# Substitutions in a nanobody against a Thermodesulfobacteriota cytoplasmic protein

The target is a cytoplasmic protein from Thermodesulfobacteriota.

Target sequence: MKKNRTAIFAFKGNPICFVHVLLNAIDLHEKKAEVKIILEGEATKLIAELRKSEHSLHVLYEKAKELNLIDAVCRACAMKMGVLEVAETEGFRIADDMKGHAGMAPYLAQGYEIITL

Starting nanobody, numbered sequentially along its chain: QVQLVESGGGLVQAGGSLRLSCAASGFTLSPNLKWWYRQAPGKEREWVAAIIPPGGRIWYADSVKGRFTISRDNAKNTVYLQMNSLKPEDTAVYYCNVFDLEATSDEYQYWGQGTQVTVSA

Co-folded model of the target and the binder:
């Protein structure tokens, strides 16, 4: 049976939007689907916010990291949001293959379906 | 309008038990993320237990696994934390937190006022 492959490109920095990225990624993973999260745009700033233990999404964020679901952080976006150093300290892969941004093309080439949130 | 009210805290001897309640009004708990957090004096607030949609997944911090049980009663719009085999290091203010998955404004998480749990040696 062909395994589903989903790449979720998260652009919005609003926790209301990002909670659904985390919930769907964890749910897909538990259902044995291949899923990756790519942090783009304003969503990159959430790295600095969600690492704080008092944030209500902290546990979901830490679980997603534990499961290696966060595949990449966009370099140019993380620089603009002032979180590039945090992303590097957290050990995230920094993607810049599309003129400094994280491109969708490598995921499409690997057979991922792209979802943007 | 949205309100979370914790109750059930108190003073208890080491090895004892307490049951905390978090009653919600102004929204429905069932579809939302439900957390228990605690904060000991001089320490950062830390998560303790969670009920996570979908499917009602339950997660515990390592420090409380096997001793604490999170549960819910949807008819009463209430989440519970049963705390057994209590230790002095469990002494903290315990907070209920809910993340509203259906929020349409910048107000998407809610905290209760906290309830004190004190475990004496």
């Amino acid at each position: 049976m062909k395994k589903n492959r989903t790449a979720i490109f998260a652009f919005k920095g609003n926790p209301i939007c990002f909670v659904h990225v985390l919930l769907n990624a964890i749910d897909l993973h538990e259902k044995k689907a291949e899923v990756k999260i790519i942090l783009e745009g304003e969503a990159t700033k959430l790295i600095a916010e969600l690492r704080k233990s008092e944030h209500s999404l902290h546990v979901l964020y830490e679980k997603a990291k534990e499961l290696n679901l966060i595949d990449a952080v966009c370099r140019a976006c993380a620089m603009k949001m002032g979180v590039l150093e945090v992303a590097e300290t957290e050990g995230f892969r920094i993607a810049d293959d599309m003129k400094g941004h994280a491109g969708m093309a490598p995921y499409l080439a690997q057979g991922y379906e792209i979802i943007t949130l | 309008q949205v309100q979370l009210v914790e109750s059930g805290g108190g003073l208890v001897q080491a090895g004892g038990s307490l049951r905390l309640s978090c009653a919600a009004s102004g929204f429905t708990l069932s579809p939302n993320l439900k957390w228990w957090y605690r904060q000991a004096p001089g320490k950062e607030r830390e998560w303790v237990a969670a009920i996570i949609p979908p499917g009602g997944r339950i997660w515990y911090a390592d420090s409380v696994k096997g001793r604490f049980t999170i549960s819910r009663d949807n008819a009463k719009n209430t989440v519970y934390l049963q705390m057994n085999s209590l230790k002095p290091e469990d002494t903290a203010v315990y907070y209920c937190n809910v993340f509203d998955l259906e929020a349409t404004s910048d107000e998407y998480q809610y905290w209760g006022q906290g309830t004190q749990v004190t475990v004496s040696a």

Nothing here is measured in a lab: both the structures and the effects of substitutions are computed predictions.

## W35→Y

Assuming the binder acquires W35→Y, the complex is predicted to be more stable. In CDR1, tryptophan hydrogen-bonds to the backbone of target S56 and rests against target S56, V59 and L60. Tyrosine keeps all but the L60 contact. Elsewhere, binder Y37 meets target E54 and binder N97 hydrogen-bonds to target S56, while binder F99 leaves target I16. The smaller ring may let the target's 53–56 loop settle closer. This mutant becomes the best design so far.

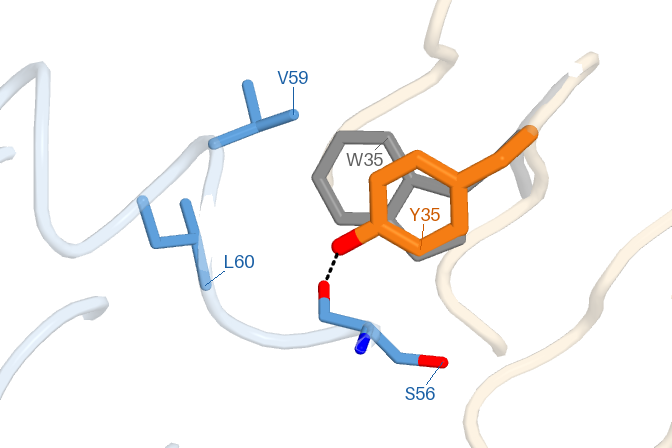
W35→Y beside target S56, V59 and L60, with the old side chain gray, the new one orange and target residues blue. Each close-up shows one of several predicted models, with close polar atoms joined by dashes; only those that persist from model to model count as bonds in the text.

## F99→R + A103→H

F99→R + A103→H probably leaves the binder holding the target far less tightly, according to the prediction. In CDR3, F99 lies against target P15, V19, S56 and L57, while A103 grazes target I16. The mutant cannot be placed reliably, so its contacts are unknown. Burying arginine's charge in a mostly nonpolar patch is a plausible cause, though histidine may contribute. Neither is kept.

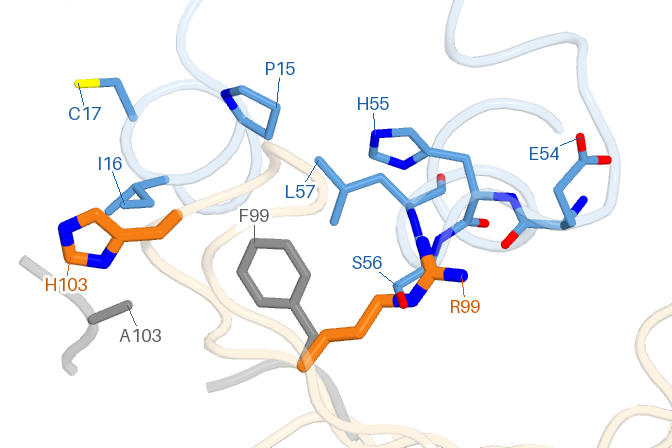
F99→R + A103→H laid onto the earlier design's pose, near target P15, I16, S56 and L57.

## Y35→W + S105→T

Taken as a pair, Y35→W + S105→T appears to disfavor binding in the model and is dropped. The restored tryptophan still touches target S56 and V59, but binder positions 35 and 97 both lose their hydrogen bonds to S56. In CDR3, threonine only brushes target I16, as serine does, which points to the reversal at 35 as the likelier cause.

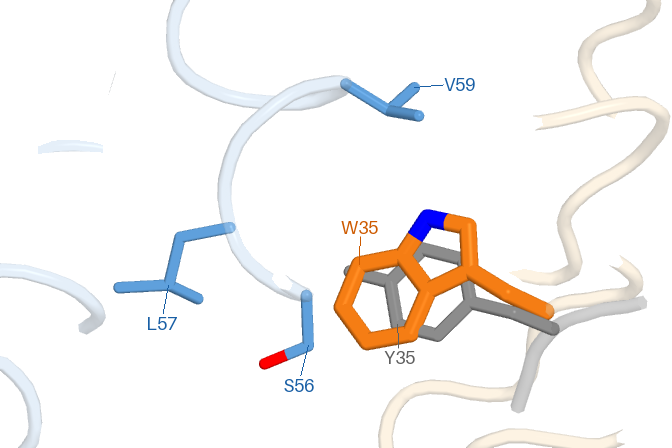
Y35→W beside target S56, L57 and V59.

## Y35→W + Q109→P

Should Y35→W + Q109→P be adopted, the target is expected to be held more weakly. Q109 in CDR3 hydrogen-bonds to both the backbone and side chain of target S56, whereas proline has no donor and hardly reaches it. Tryptophan regains target L60, but binder positions 35 and 97 again lose their bonds to S56. A new bond from binder E44 to target S53 apparently cannot compensate, and the pair is discarded.

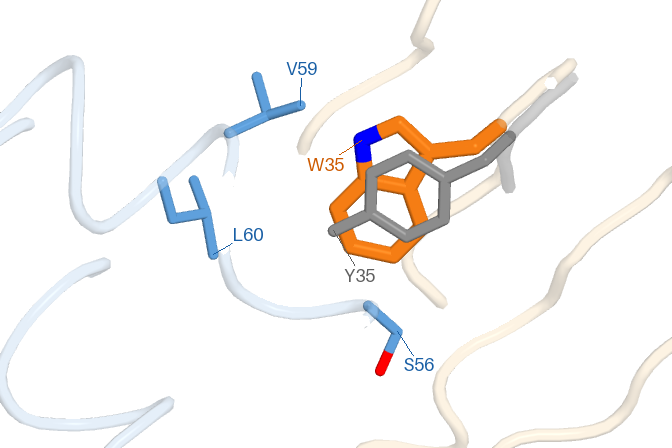
Y35→W beside target S56, V59 and L60.

## Y35→T + L101→P

The Y35→T + L101→P mutant's predicted affinity is about unchanged. The short threonine keeps target V59 but loses S56. In CDR3, proline keeps target V19, gives up L23 and makes a backbone hydrogen bond to H20. Binder W111 also gains a bond to the backbone of target E54. Gains may offset losses here, and Y35 and L101 stay.

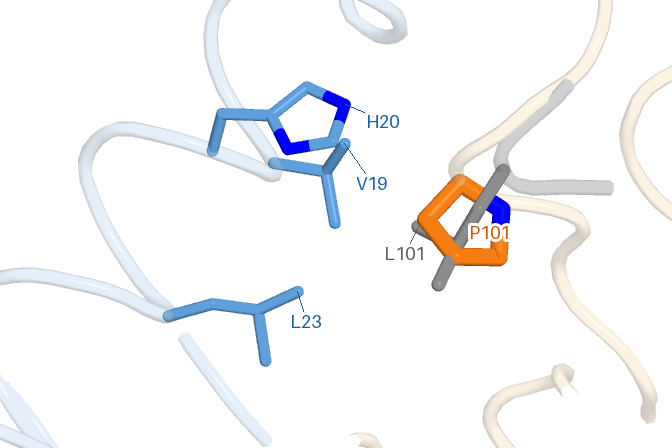
L101→P beside target V19, H20 and L23.

## W59→N + F99→W

With W59→N + F99→W, the complex is predicted to be less stable. The broad ring of W59 in CDR2 covers target I26, V59, L60 and K63, of which asparagine reaches only V59. At binder position 99, tryptophan trades target V19 for I16 and adds a hydrogen bond to S56. The lost cover at 59 may outweigh these gains, though the two effects are not separated. Neither substitution is kept.

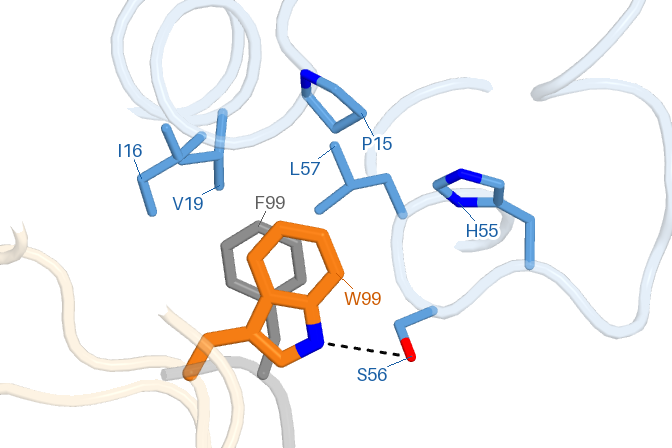
F99→W among target P15, I16, V19, S56 and L57.

## Y108→W

Y108→W probably leaves the modelled binding about as tight as before. Both rings at this CDR3 position lie against target P15 and I16, and the larger tryptophan also reaches H55. The extra contact brings no clear benefit, so Y108 stays in the best design so far.

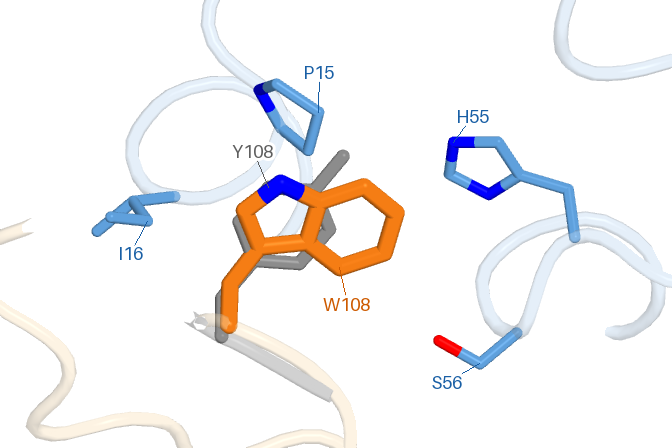
Y108→W beside target P15, I16, H55 and S56.

## P53→V + N97→S

Taken together, P53→V + N97→S appears neutral for predicted binding. P53 in CDR2 only skims target L23, and N97 in CDR3 hydrogen-bonds to target S56. Neither replacement makes a lasting contact, and binder L33 loses target L60. The bond from N97 thus seems dispensable, perhaps because water can replace it. The pair is not carried forward.

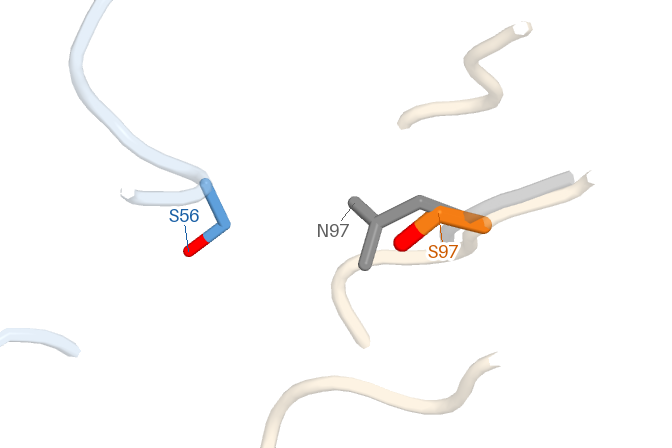
N97→S beside target S56.

## W59→D

Should W59→D be adopted, the target is predicted to be held more weakly. Aspartate loses all of tryptophan's contacts with target I26, V59, L60 and K63, and binder R57 stops leaning on target E30. This single substitution shows that W59 matters, probably because a short, polar side chain cannot cover this largely hydrophobic helical surface. Tryptophan stays.

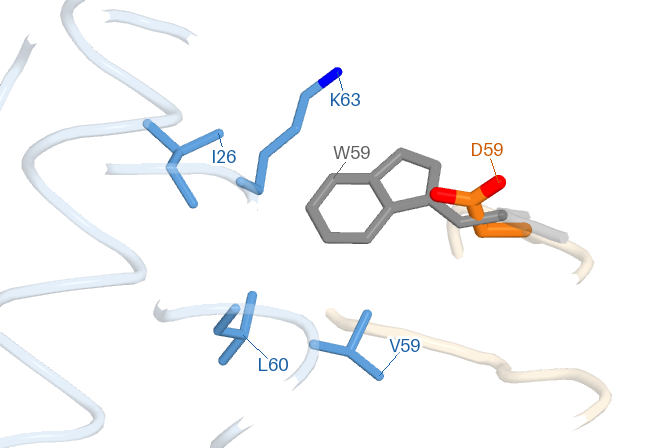
W59→D facing target I26, V59, L60 and K63.

## L33→I + L101→V

The L33→I + L101→V mutant roughly maintains its computed affinity. L33 in CDR1 sits against target V19 and L60, which isoleucine only brushes. At binder position 101, valine gives up target V19 and L23 but makes a backbone hydrogen bond to H20. Binder N97 loses its bond to target S56. Both sites seem to tolerate these nonpolar alternatives, but the leucines stay.

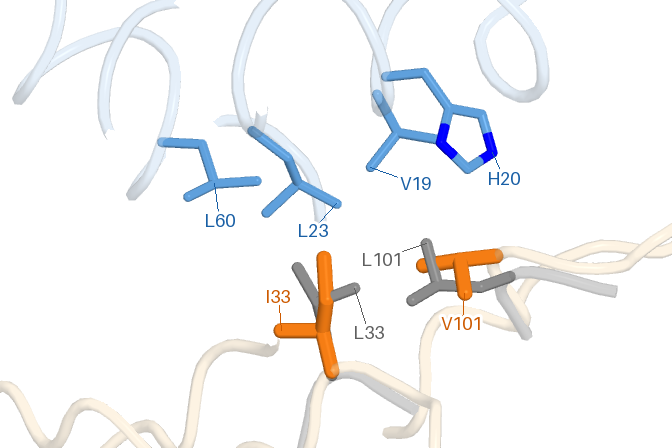
L33→I + L101→V near target V19, H20, L23 and L60.

## N97→E

Assuming the binder acquires N97→E, the complex is expected to be about as stable as before. Glutamate preserves the hydrogen bond to target S56, and binder L101 gains contact with target H20, including a backbone bond. Position 97 seems to tolerate a charge without profiting from it, and the substitution is set aside.

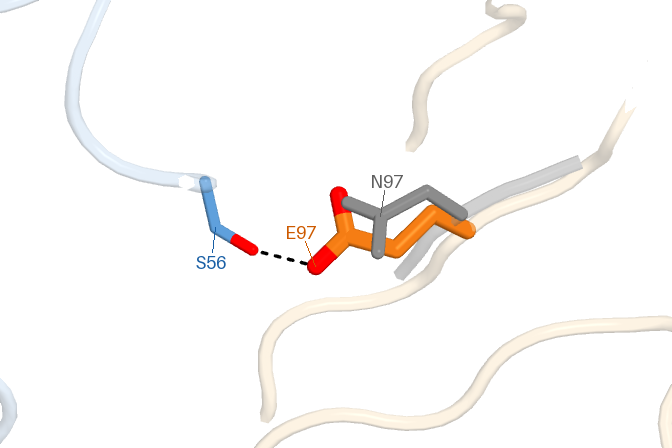
N97→E beside target S56.

## P54→Q + N97→Q

P54→Q + N97→Q probably tightens binding, by the prediction. In CDR2, proline scarcely reaches target D27, whereas glutamine lies against target L23. Binder Q97, longer than asparagine, rests on target S56 and moves its hydrogen bond to the backbone of target E54.

Binder Y37 gains a bond to the backbone of target S53, and binder W111 meets target E54. Binder E44 no longer sits near the like charge of that glutamate, though binder L33 loses target L60. A better fit around the loop may explain the gain, but neither glutamine can be credited alone. Both join the best design so far.

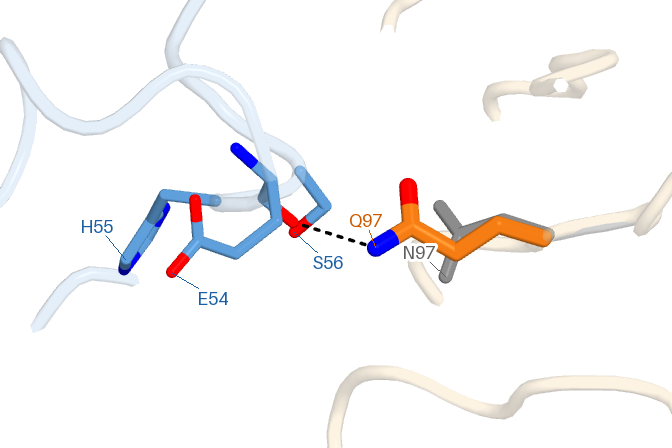
N97→Q beside target E54, H55 and S56.

## L101→M + Y108→W

Taken as a pair, L101→M + Y108→W appears to favor binding in the model, and both are carried forward. Methionine touches target V19 and L23, as leucine does. Tryptophan adds target H55 to P15 and I16, and framework residue R45 of the binder gains a salt bridge with target E54. Since Y108→W alone is neutral in the earlier design, the gain may come from methionine's flexible fit or from the combination with its new neighbors.

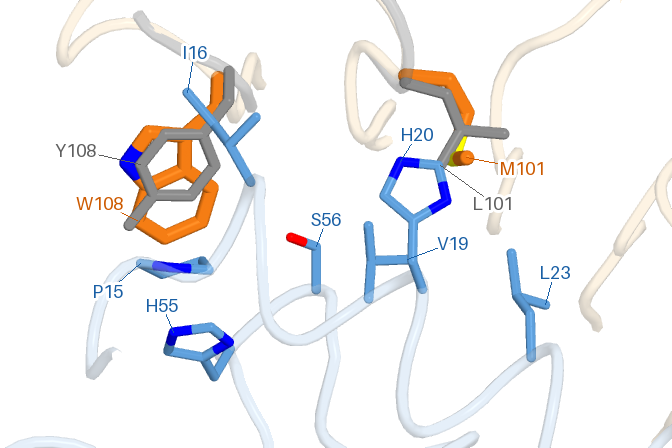
L101→M + Y108→W near target P15, I16, V19, L23 and H55.

## I52→F

Should I52→F be adopted, a weaker hold on the target is predicted. Both side chains at this CDR2 position touch target L60, so the contacts do not explain the result. The rigid ring may simply fit the space less well. Isoleucine stays.

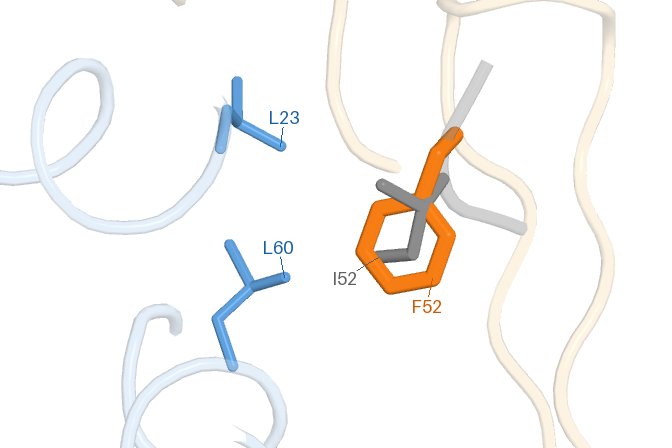
I52→F beside target L23 and L60.

## Y35→R + R57→K

The Y35→R + R57→K mutant's predicted affinity falls sharply. Binder Y35 bonds to the backbone of target S56 and touches V59, while R57 in CDR2 forms a salt bridge with target E30. No trustworthy arrangement emerges for the mutant. Lysine conserves the charge at 57, so replacing the ring at 35 with a charged chain is the likelier, though unproven, cause. Both are dropped.

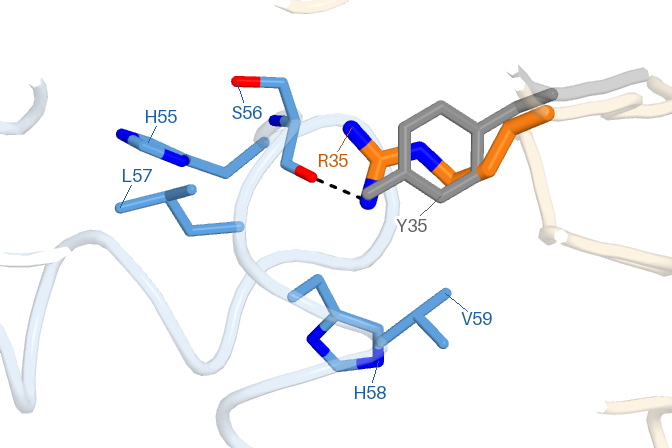
Y35→R beside target H55, S56, L57, H58 and V59.

## L33→V + Q54→E

If the binder acquires L33→V + Q54→E, the complex is predicted to be far less stable. Binder L33 now only grazes target V19, L57 and L60, while Q54 rests on target L23. Neither replacement keeps a steady contact, and binder Y37 loses target E54. These losses seem small for so large an effect. Repulsion between the new glutamate and nearby target D27 is one possibility. The pair is discarded.

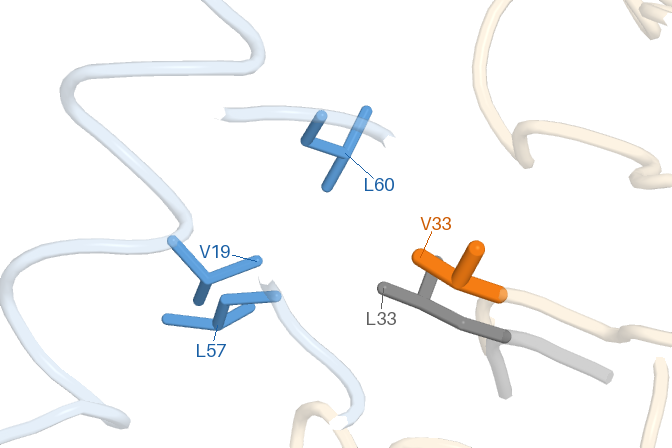
L33→V near target V19, L57 and L60.

## R57→M + M101→L

R57→M + M101→L probably loosens the modelled binding. Methionine at 57 touches target I26 but cannot make arginine's salt bridge with target E30. Leucine at 101 keeps target V19 and loses L23. Either loss could be responsible, and renewed contact between binder W59 and target I26 does not make up for them. Neither substitution is kept.

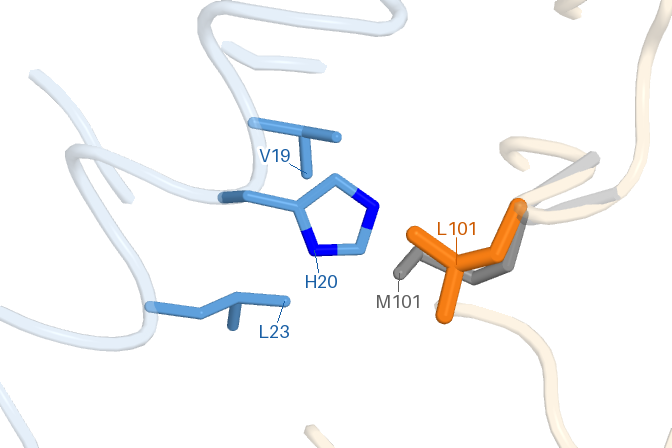
M101→L beside target V19, H20 and L23.

## The final design

The best design overall carries W35→Y + P54→Q + N97→Q + L101→M + Y108→W. It is predicted to bind far better than the starting nanobody, with a confidently modelled interface.

Final sequence: QVQLVESGGGLVQAGGSLRLSCAASGFTLSPNLKYWYRQAPGKEREWVAAIIPQGGRIWYADSVKGRFTISRDNAKNTVYLQMNSLKPEDTAVYYCQVFDMEATSDEWQYWGQGTQVTVSA

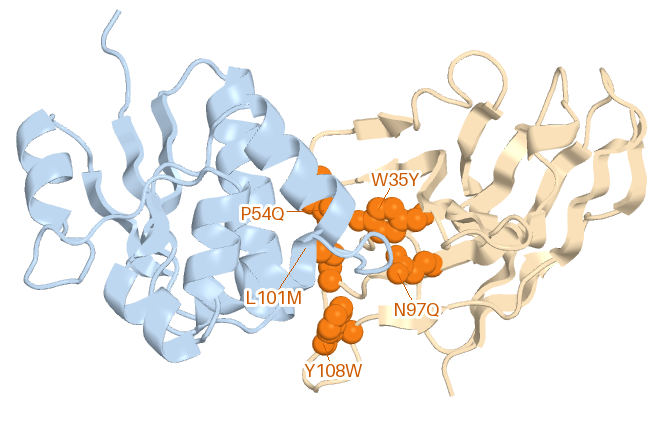
The final complex, with the target pale blue, the binder pale orange and side chains that differ from the start as orange spheres.

## What this target wants from a binder

Along the target's 53–56 loop, the predictions favor hydrogen-bonding side chains, many of them reaching its backbone. Binder Y35 and Q109 engage target S56, Y37 engages target S53, and Q97 engages target E54. Positive charges face the target's glutamates, with binder R45 at E54 and binder R57 at E30.

On the target's helices, the predictions favor nonpolar cover. Binder W59 spreads a large ring over target V59, L60 and K63, and the compact I52 fits against target L60. Binder F99 and W108 lay aromatic rings around target P15, while M101 spans target V19 and L23. The uncharged binder Q54 also rests on L23.

The clearest things to avoid in the binder are tryptophan at 35, phenylalanine at 52 and a short polar side chain at 59. Arginine at 35 or 99, glutamate at 54, proline at 109 and loss of the charge at 57 also look unfavorable, though each appears only alongside another substitution.